Fitting a nanobody to a DUF3783 protein

The DUF3783 domain-containing protein from Lachnospiraceae poses a mixed chemical problem. Its largely helical surface sets leucines and methionines among charged side chains, beside a short strand. A binder must cover the greasy parts without stripping water from polar groups it cannot pair. The structures here are computed, so every effect on binding is a prediction and not a measurement.

Target sequence: MIKTNGEQVLLYGMKDLEKERRLKGILIRMGVRIKNVSFTQCGEKVGYLAGIKGFEPNVSMEEKEPVQEEMMILKGFSNMRLDLLLKEMKKNNARVDLKAIITENNQHWNLWELSEELRKEHEAMKQS

Starting nanobody: QVQLQESGGGLVQAGGSLRLSCAASGRSSRIIVMGWYRQAPGKERELVATIARDGSTSYADSVRGRFTIARDNAKNTVYLQMNSLNPEDTAVYYCNALAEGPSTGLLIDYWGQGTQVTVSS

The predicted pose of the binder on its target:
């Protein structure tokens, strides 16, 4: 399989070790780069964490509870590769509730902002 | 939001066949993957079959060769053809769609209400 340039998944706060192993197995077999994001990095912008040009590290120190939810952020996937990943996640029972593709807007959010906005949309769409 | 409506469940004798349908409406153009899950009493919900936008499919080992998932893009409908049914296939079958949400980049699972399939011996 030819690895596409720029495919990356940021993984944050995975709680279930066996599920994490299954998910990483999928990503490794697909040739996708994995970045594990630390609880101490919640103040960093998604764009910085994903290595997007023009983002700087957050130099401010803020003591705030880390995000408690699992998150998975997808960068650089074509439609075909996204479809494959999501199908494989379902097949392997590797669900992550807060999973999102990087957008022009959300790359500017830190993880606290991202988790809040994803949570709000998740709840709004479930009830509609 | 995406609404999913299942139909086609019922009672069938072992060895028989059923065809389940799942019609998607609402923001259905954002759907990436559709599929079927099932849940028997006292058991966890398990994946049965998936179909992606490009038509590629996958199946649980327990149903491979007996079940076929297919999509009618014109009707925004996914079908599950179930052949050679046995009593262990008895379950509530749920349609699932994974779709992009409208604003944050979130990928959201939507579920139908479920349809009962009962296979008598």
């Amino acid at each position: 399989m030819i690895k596409t340039n720029g495919e990356q998944v940021l993984l944050y706060g995975m709680k279930d070790l066996e599920k994490e192993r299954r998910l990483k197995g999928i990503l490794i077999r697909m040739g996708v780069r994995i970045k594990n994001v630390s609880f101490t990095q919640c103040g960093e912008k998604v764009g910085y964490l994903a290595g997007i040009k023009g983002f700087e590290p957050n130099v401010s120190m803020e003591e705030k509870e880390p995000v408690q939810e699992e998150m998975m952020i997808l960068k650089g996937f074509s439609n075909m590769r996204l479809d494959l990943l999501l199908k494989e996640m379902k097949k392997n029972n590797a669900r992550v509730d807060l999973k999102a593709i990087i957008t022009e807007n959300n790359q500017h959010w830190n993880l606290w902002e991202l988790s809040e906005e994803l949570r709000k949309e998740h709840e709004a769409m479930k009830q509609s | 939001q995406v609404q999913l409506q299942e139909s086609g469940g019922g009672l069938v004798q072992a060895g028989g066949s059923l065809r389940l349908s799942c019609a998607a409406s609402g923001r259905s153009s954002r759907i990436i993957v559709m599929g079927w899950y099932r849940q028997a009493p006292g058991k966890e919900r398990e994946l049965v079959a998936t179909i992606a936008r490009d038509g590629s499919t996958s199946y649980a080992d327990s149903v491979r060769g007996r079940f076929t998932i297919a999509r009618d893009n014109a009707k925004n409908t996914v079908y599950l053809q179930m052949n050679s049914l046995n009593p262990e296939d008895t379950a509530v079958y749920y349609c699932n769609a994974l779709a992009e949400g409208p604003s944050t980049g979130l990928l959201i699972d939507y579920w139908g209400q479920g349809t009962q399939v009962t296979v008598s011996s």

Residues are numbered sequentially along each chain, without an antibody numbering scheme. Each trial makes substitutions in the incumbent, the best nanobody so far, and is compared with it.

Trial 1. In the binder's CDR3 loop, Asp109 forms salt bridges with target Lys90, Arg95 and Lys99. What does D109T do?

Result: It is expected to help, and this variant becomes the incumbent. Thr109 only grazes target Leu86, but the nanobody shifts, moving its CDR1 residues Ile32 and Val33 onto target Asn79. Removing the charge may allow a better overall fit.

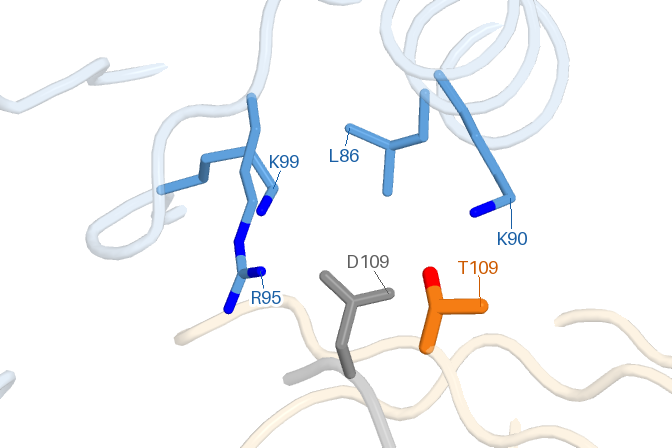
D109T, with the old side chain gray, the new one orange, and target Leu86, Lys90, Arg95 and Lys99 blue. Each close-up shows one of several predicted models, with close polar atoms joined by dashes; the discussion ignores those that don't recur across predictions.

Trial 2. CDR1 Ile32 rests against target Asn79, while CDR3 Gly105 shares a backbone hydrogen bond with target Ile101. What follows from I32P with G105A?

Result: The pair is predicted to destabilize the complex greatly, and no reliable pose emerges. A methyl at 105 may crowd the paired backbones, or proline may distort CDR1.

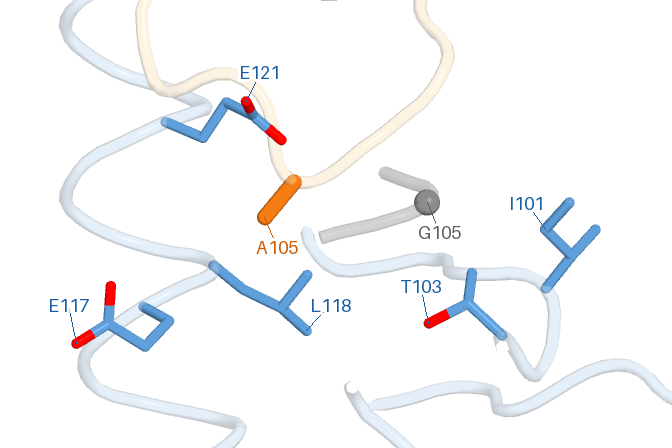
G105A amid target Ile101, Leu118 and Glu121.

Trial 3. CDR3 Pro102 lightly brushes target Glu121. How does P102L fare?

Result: Predicted binding is about the same, so the incumbent stays. Leu102 skims target Thr103, and binder Ser103 and Thr104 each lose a hydrogen bond to target Glu121. The leucine probably buries too little surface to matter.

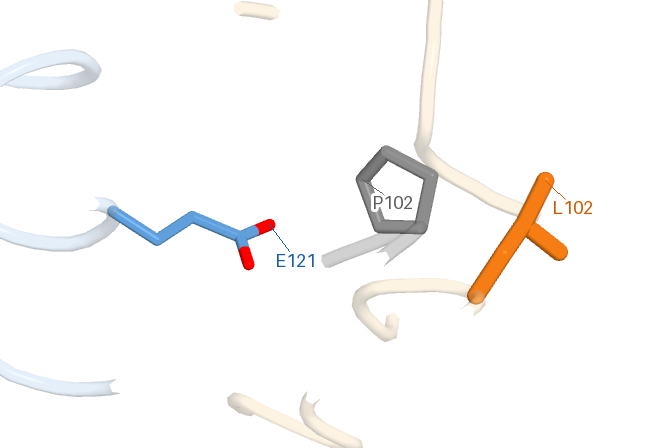
P102L beside target Glu121.

Trial 4. CDR3 Gly101 makes only glancing contact with target Glu121 and Met125. What comes of G101S?

Result: It is expected neither to help nor to hurt, and is not kept. Ser101 hydrogen-bonds to target Glu121, while binder Ser103 and Thr104 each give up a bond to it. The gains and losses may cancel.

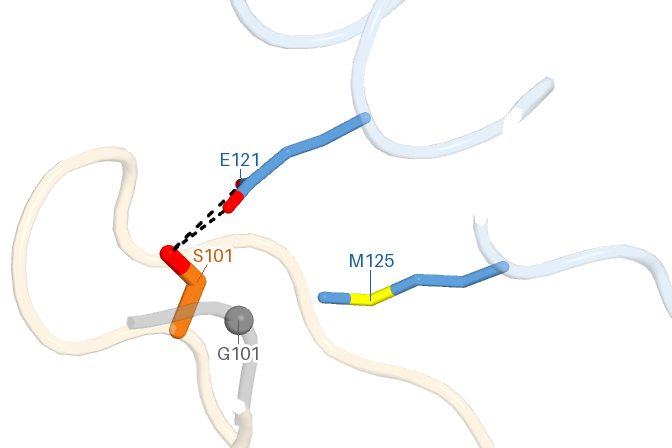
G101S with target Glu121 and Met125.

Trial 5. In CDR3, Glu100 lies against target Ile101, and Leu106 against target Leu118, Glu121 and His122. What do E100S and L106A do together?

Result: Modelled stability hardly moves, and the incumbent stands. Ser100 still meets target Ile101, but Ala106 retains only target Glu121. New contacts from binder Ser103 to target Thr103 and Asn105 may offset the lost packing.

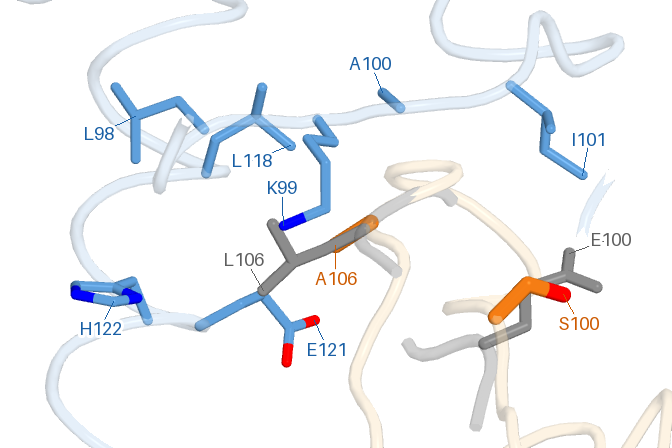
L106A and E100S near target Ile101, Leu118, Glu121 and His122.

Trial 6. Binder Gly105 pairs with the backbone of target Ile101, and binder Thr109 just reaches target Leu86. What is the effect of G105L with T109S?

Result: They are expected to hurt badly, leaving the nanobody without a dependable placement. Serine only removes a methyl from a marginal contact, so crowding by leucine is the likelier cause.

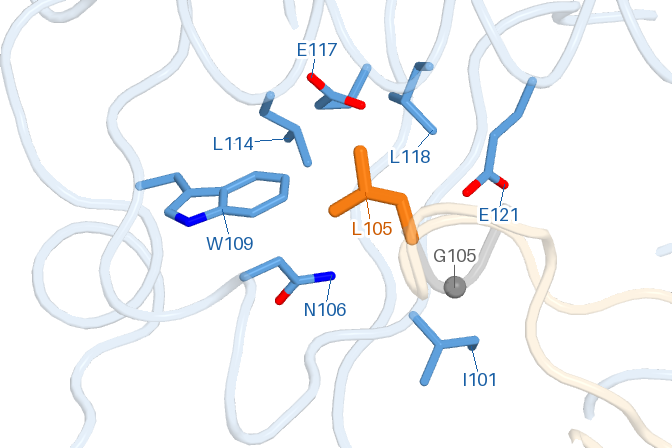
G105L among target Ile101, Asn106, Trp109 and Leu118.

Trial 7. CDR2 Ser58 grazes target Met80, and binder Gly105 bonds to target Ile101. How does the design respond to S58G with G105T?

Result: Severe destabilization is predicted, again with no trustworthy pose. Every replacement of Gly105 has come with another substitution, but their shared outcome suggests that a side chain does not fit here.

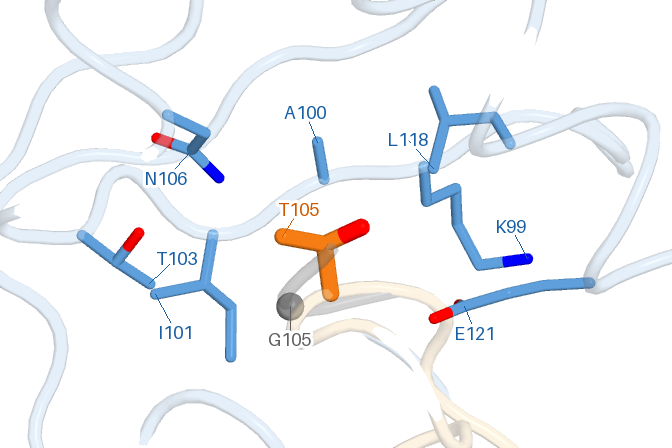
G105T near target Lys99, Ile101, Asn106 and Leu118.

Trial 8. CDR3 Leu107 nestles among target Leu74, Leu82, Leu86 and Ile101, and its backbone hydrogen-bonds to that of target Lys99. What happens with L107G?

Result: This substitution alone is expected to hurt greatly, and the pose becomes uncertain. Glycine probably leaves the hydrophobic pocket empty and loosens the backbone pairing.

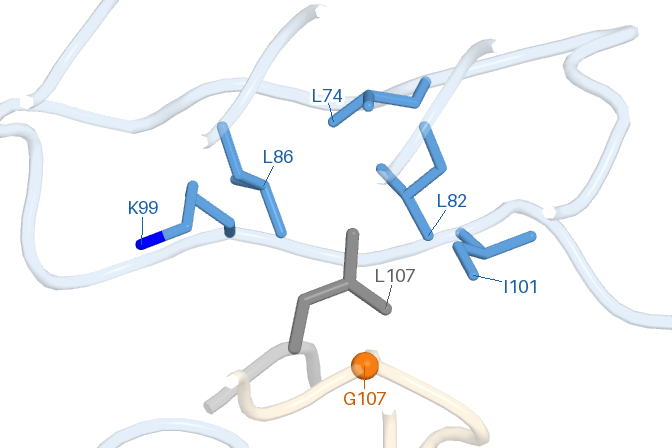
L107G with target Leu74, Leu82, Leu86, Lys99 and Ile101.

Trial 9. Binder Pro102 and Thr109 have faint contacts with target Glu121 and Leu86, respectively. What about P102L with T109A?

Result: No real change in binding is predicted, and neither is kept. Leu102 brushes target Glu121, and Ala109 has no lasting contact. Since alanine serves about as well as threonine, the gain in trial 1 probably comes from removing aspartate.

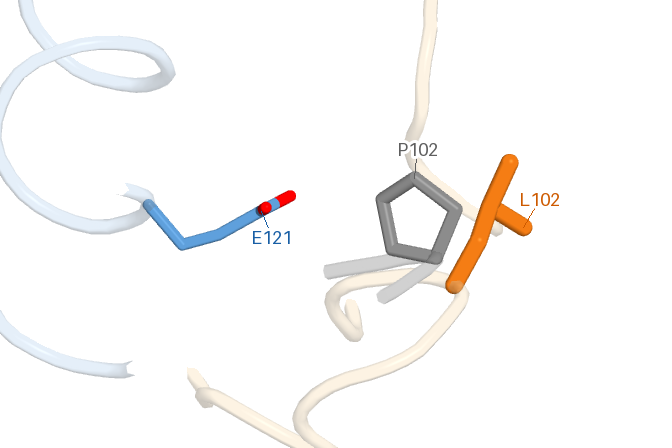
P102L next to target Glu121.

Trial 10. CDR3 Ile108 leans on target His122 and Met125. What does I108Y change?

Result: The complex is predicted to be about as stable, so isoleucine stays. Tyr108 keeps target Met125 but not His122, suggesting that the ring finds no extra surface to cover.

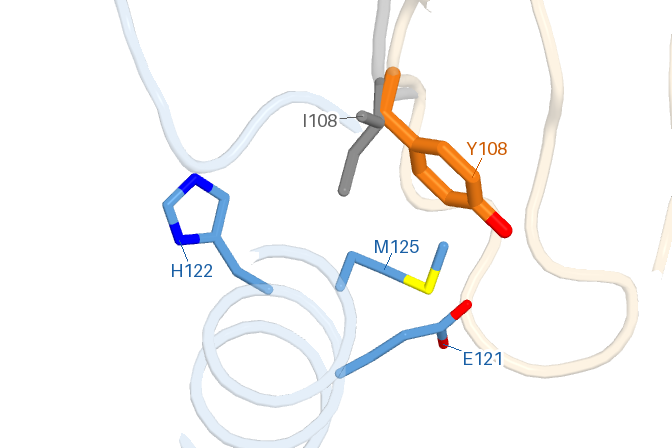
I108Y beside target Glu121, His122 and Met125.

Trial 11. Binder Pro102 sits at the fringe of target Glu121. How does P102A compare?

Result: The expected effect is neutral, leaving the incumbent in place. Ala102 grazes target Thr103, and nearby hydrogen bonds rearrange. The loop does not appear to need proline's rigidity.

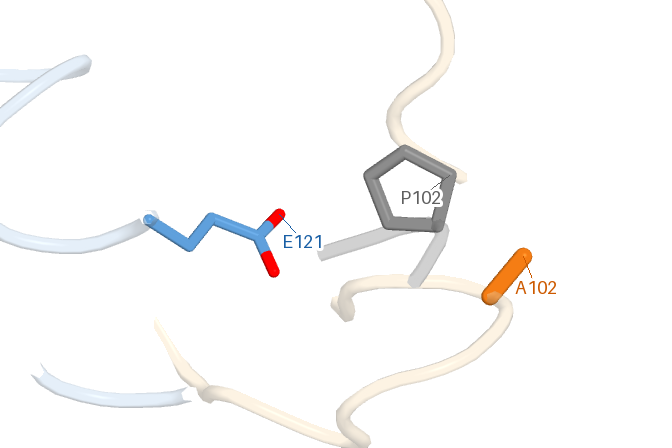
P102A with target Glu121.

Trial 12. CDR1 Ile31 has no persistent target contact, while CDR3 Ser103 hydrogen-bonds to target Glu121 through both backbone and side chain. What do I31F and S103R bring?

Result: Together they are predicted to stabilize the complex, and both join the incumbent. Arg103 keeps the backbone bond and forms a salt bridge with target Glu117, while Phe31 finds no steady partner. Binder Asn96 and Trp111 also gain contacts with target Lys87, as they do in the neutral trials 4 and 9. Charge pairing is a plausible explanation, though neither substitution is tested alone.

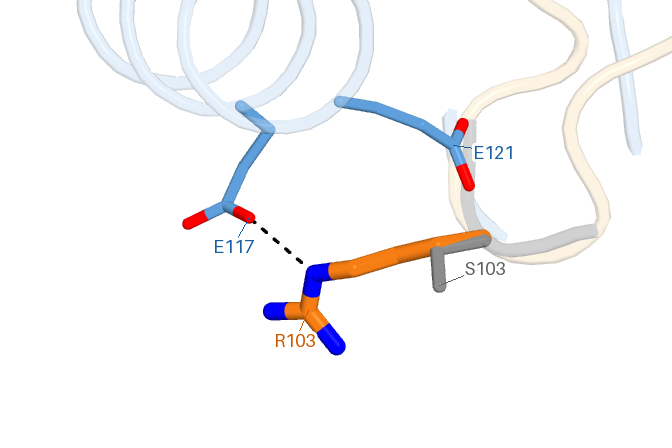
S103R with target Glu117 and Glu121.

Trial 13. CDR1 Ser29 and CDR2 Ser56 just reach target Met125 and Met80, respectively. What follows from S29F with S56I?

Result: Predicted binding stays level, and the pair is not adopted. Phe29 settles against target Met125, while Ile56 still only skims target Met80. The added packing may be too peripheral to count.

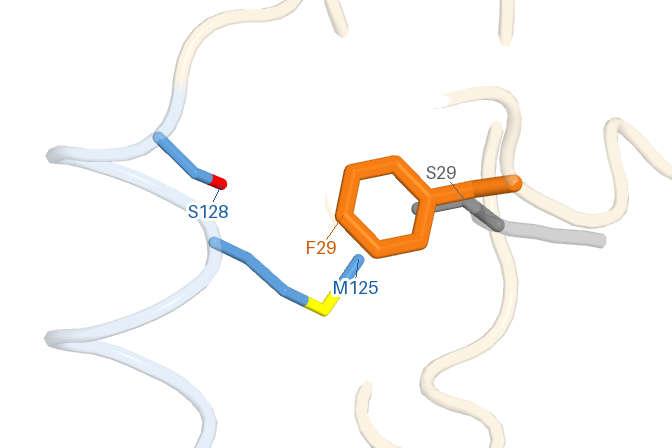
S29F near target Met125 and Ser128.

Trial 14. Binder Ile108 contacts target His122 and Met125. How does I108L fare?

Result: It is expected to make little difference, and the incumbent holds. Leu108 rests on target Met125 alone, so the branching of this side chain seems unimportant.

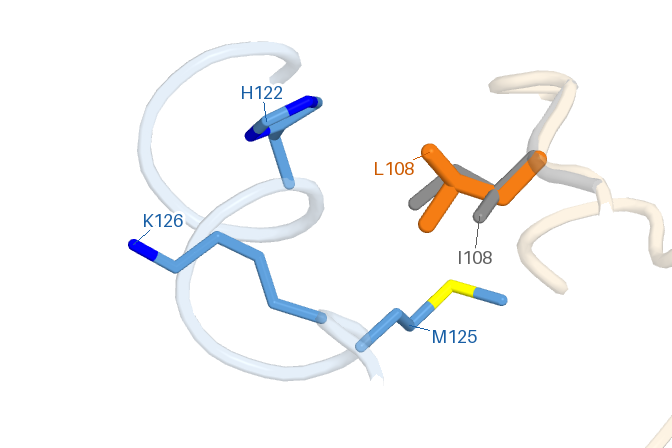
I108L with target His122, Met125 and Lys126.

Trial 15. Binder Glu100 lies along target Ile101. What is the effect of E100M?

Result: Computed stability is essentially unchanged, so glutamate remains. Met100 keeps the contact, while binder Leu107 loses touch with target Leu74. With serine also tolerated, the charge at 100 appears dispensable.

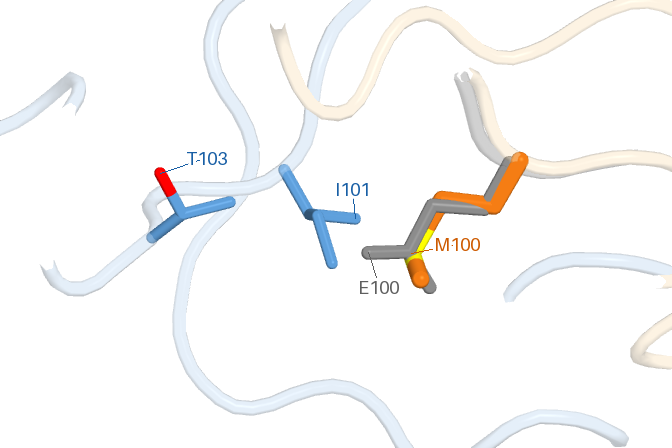
E100M beside target Ile101 and Thr103.

Trial 16. Binder Ile108 still sits against target His122 and Met125. What does I108V do?

Result: It is predicted neither to stabilize nor to destabilize the complex, and is not kept. Like tyrosine and leucine, valine retains target Met125, which may be all this position requires.

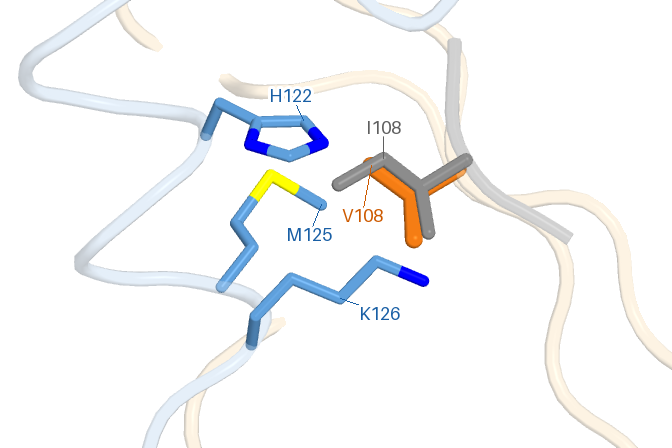
I108V near target His122, Met125 and Lys126.

The best design carries D109T, I31F and S103R. It has a confidently modelled interface and is predicted to bind better than the starting nanobody.

Final sequence: QVQLQESGGGLVQAGGSLRLSCAASGRSSRFIVMGWYRQAPGKERELVATIARDGSTSYADSVRGRFTIARDNAKNTVYLQMNSLNPEDTAVYYCNALAEGPRTGLLITYWGQGTQVTVSS

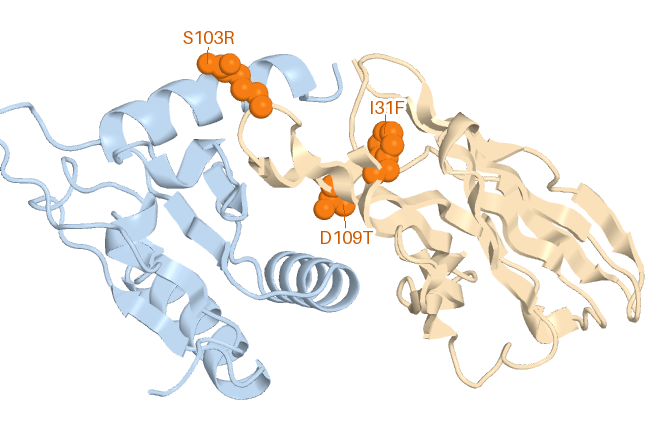
The final complex, with the target pale blue, the binder pale orange and the substituted side chains as orange spheres.

For this target, the predictions favor a CDR3 that pairs backbones with the strand, through binder Gly105 to target Ile101 and binder Leu107 to target Lys99. They favor glycine at 105 and a substantial hydrophobic side chain at 107 to fill the pocket of target Leu74, Leu82, Leu86 and Ile101. Binder Thr104 hydrogen-bonds to target Asn106 and Glu121 and lies against target Trp109, though its importance is untested. A small neutral residue is preferred at binder position 109, and arginine at 103, introduced alongside Phe31, appears to suit target Glu117.

Binder positions 100, 101, 102 and 108 accept the substitutions tried without predicted gain, as does 106 when changed together with 100. The models argue against adding a side chain at 105, removing the one at 107, or keeping aspartate at 109 merely because it makes salt bridges.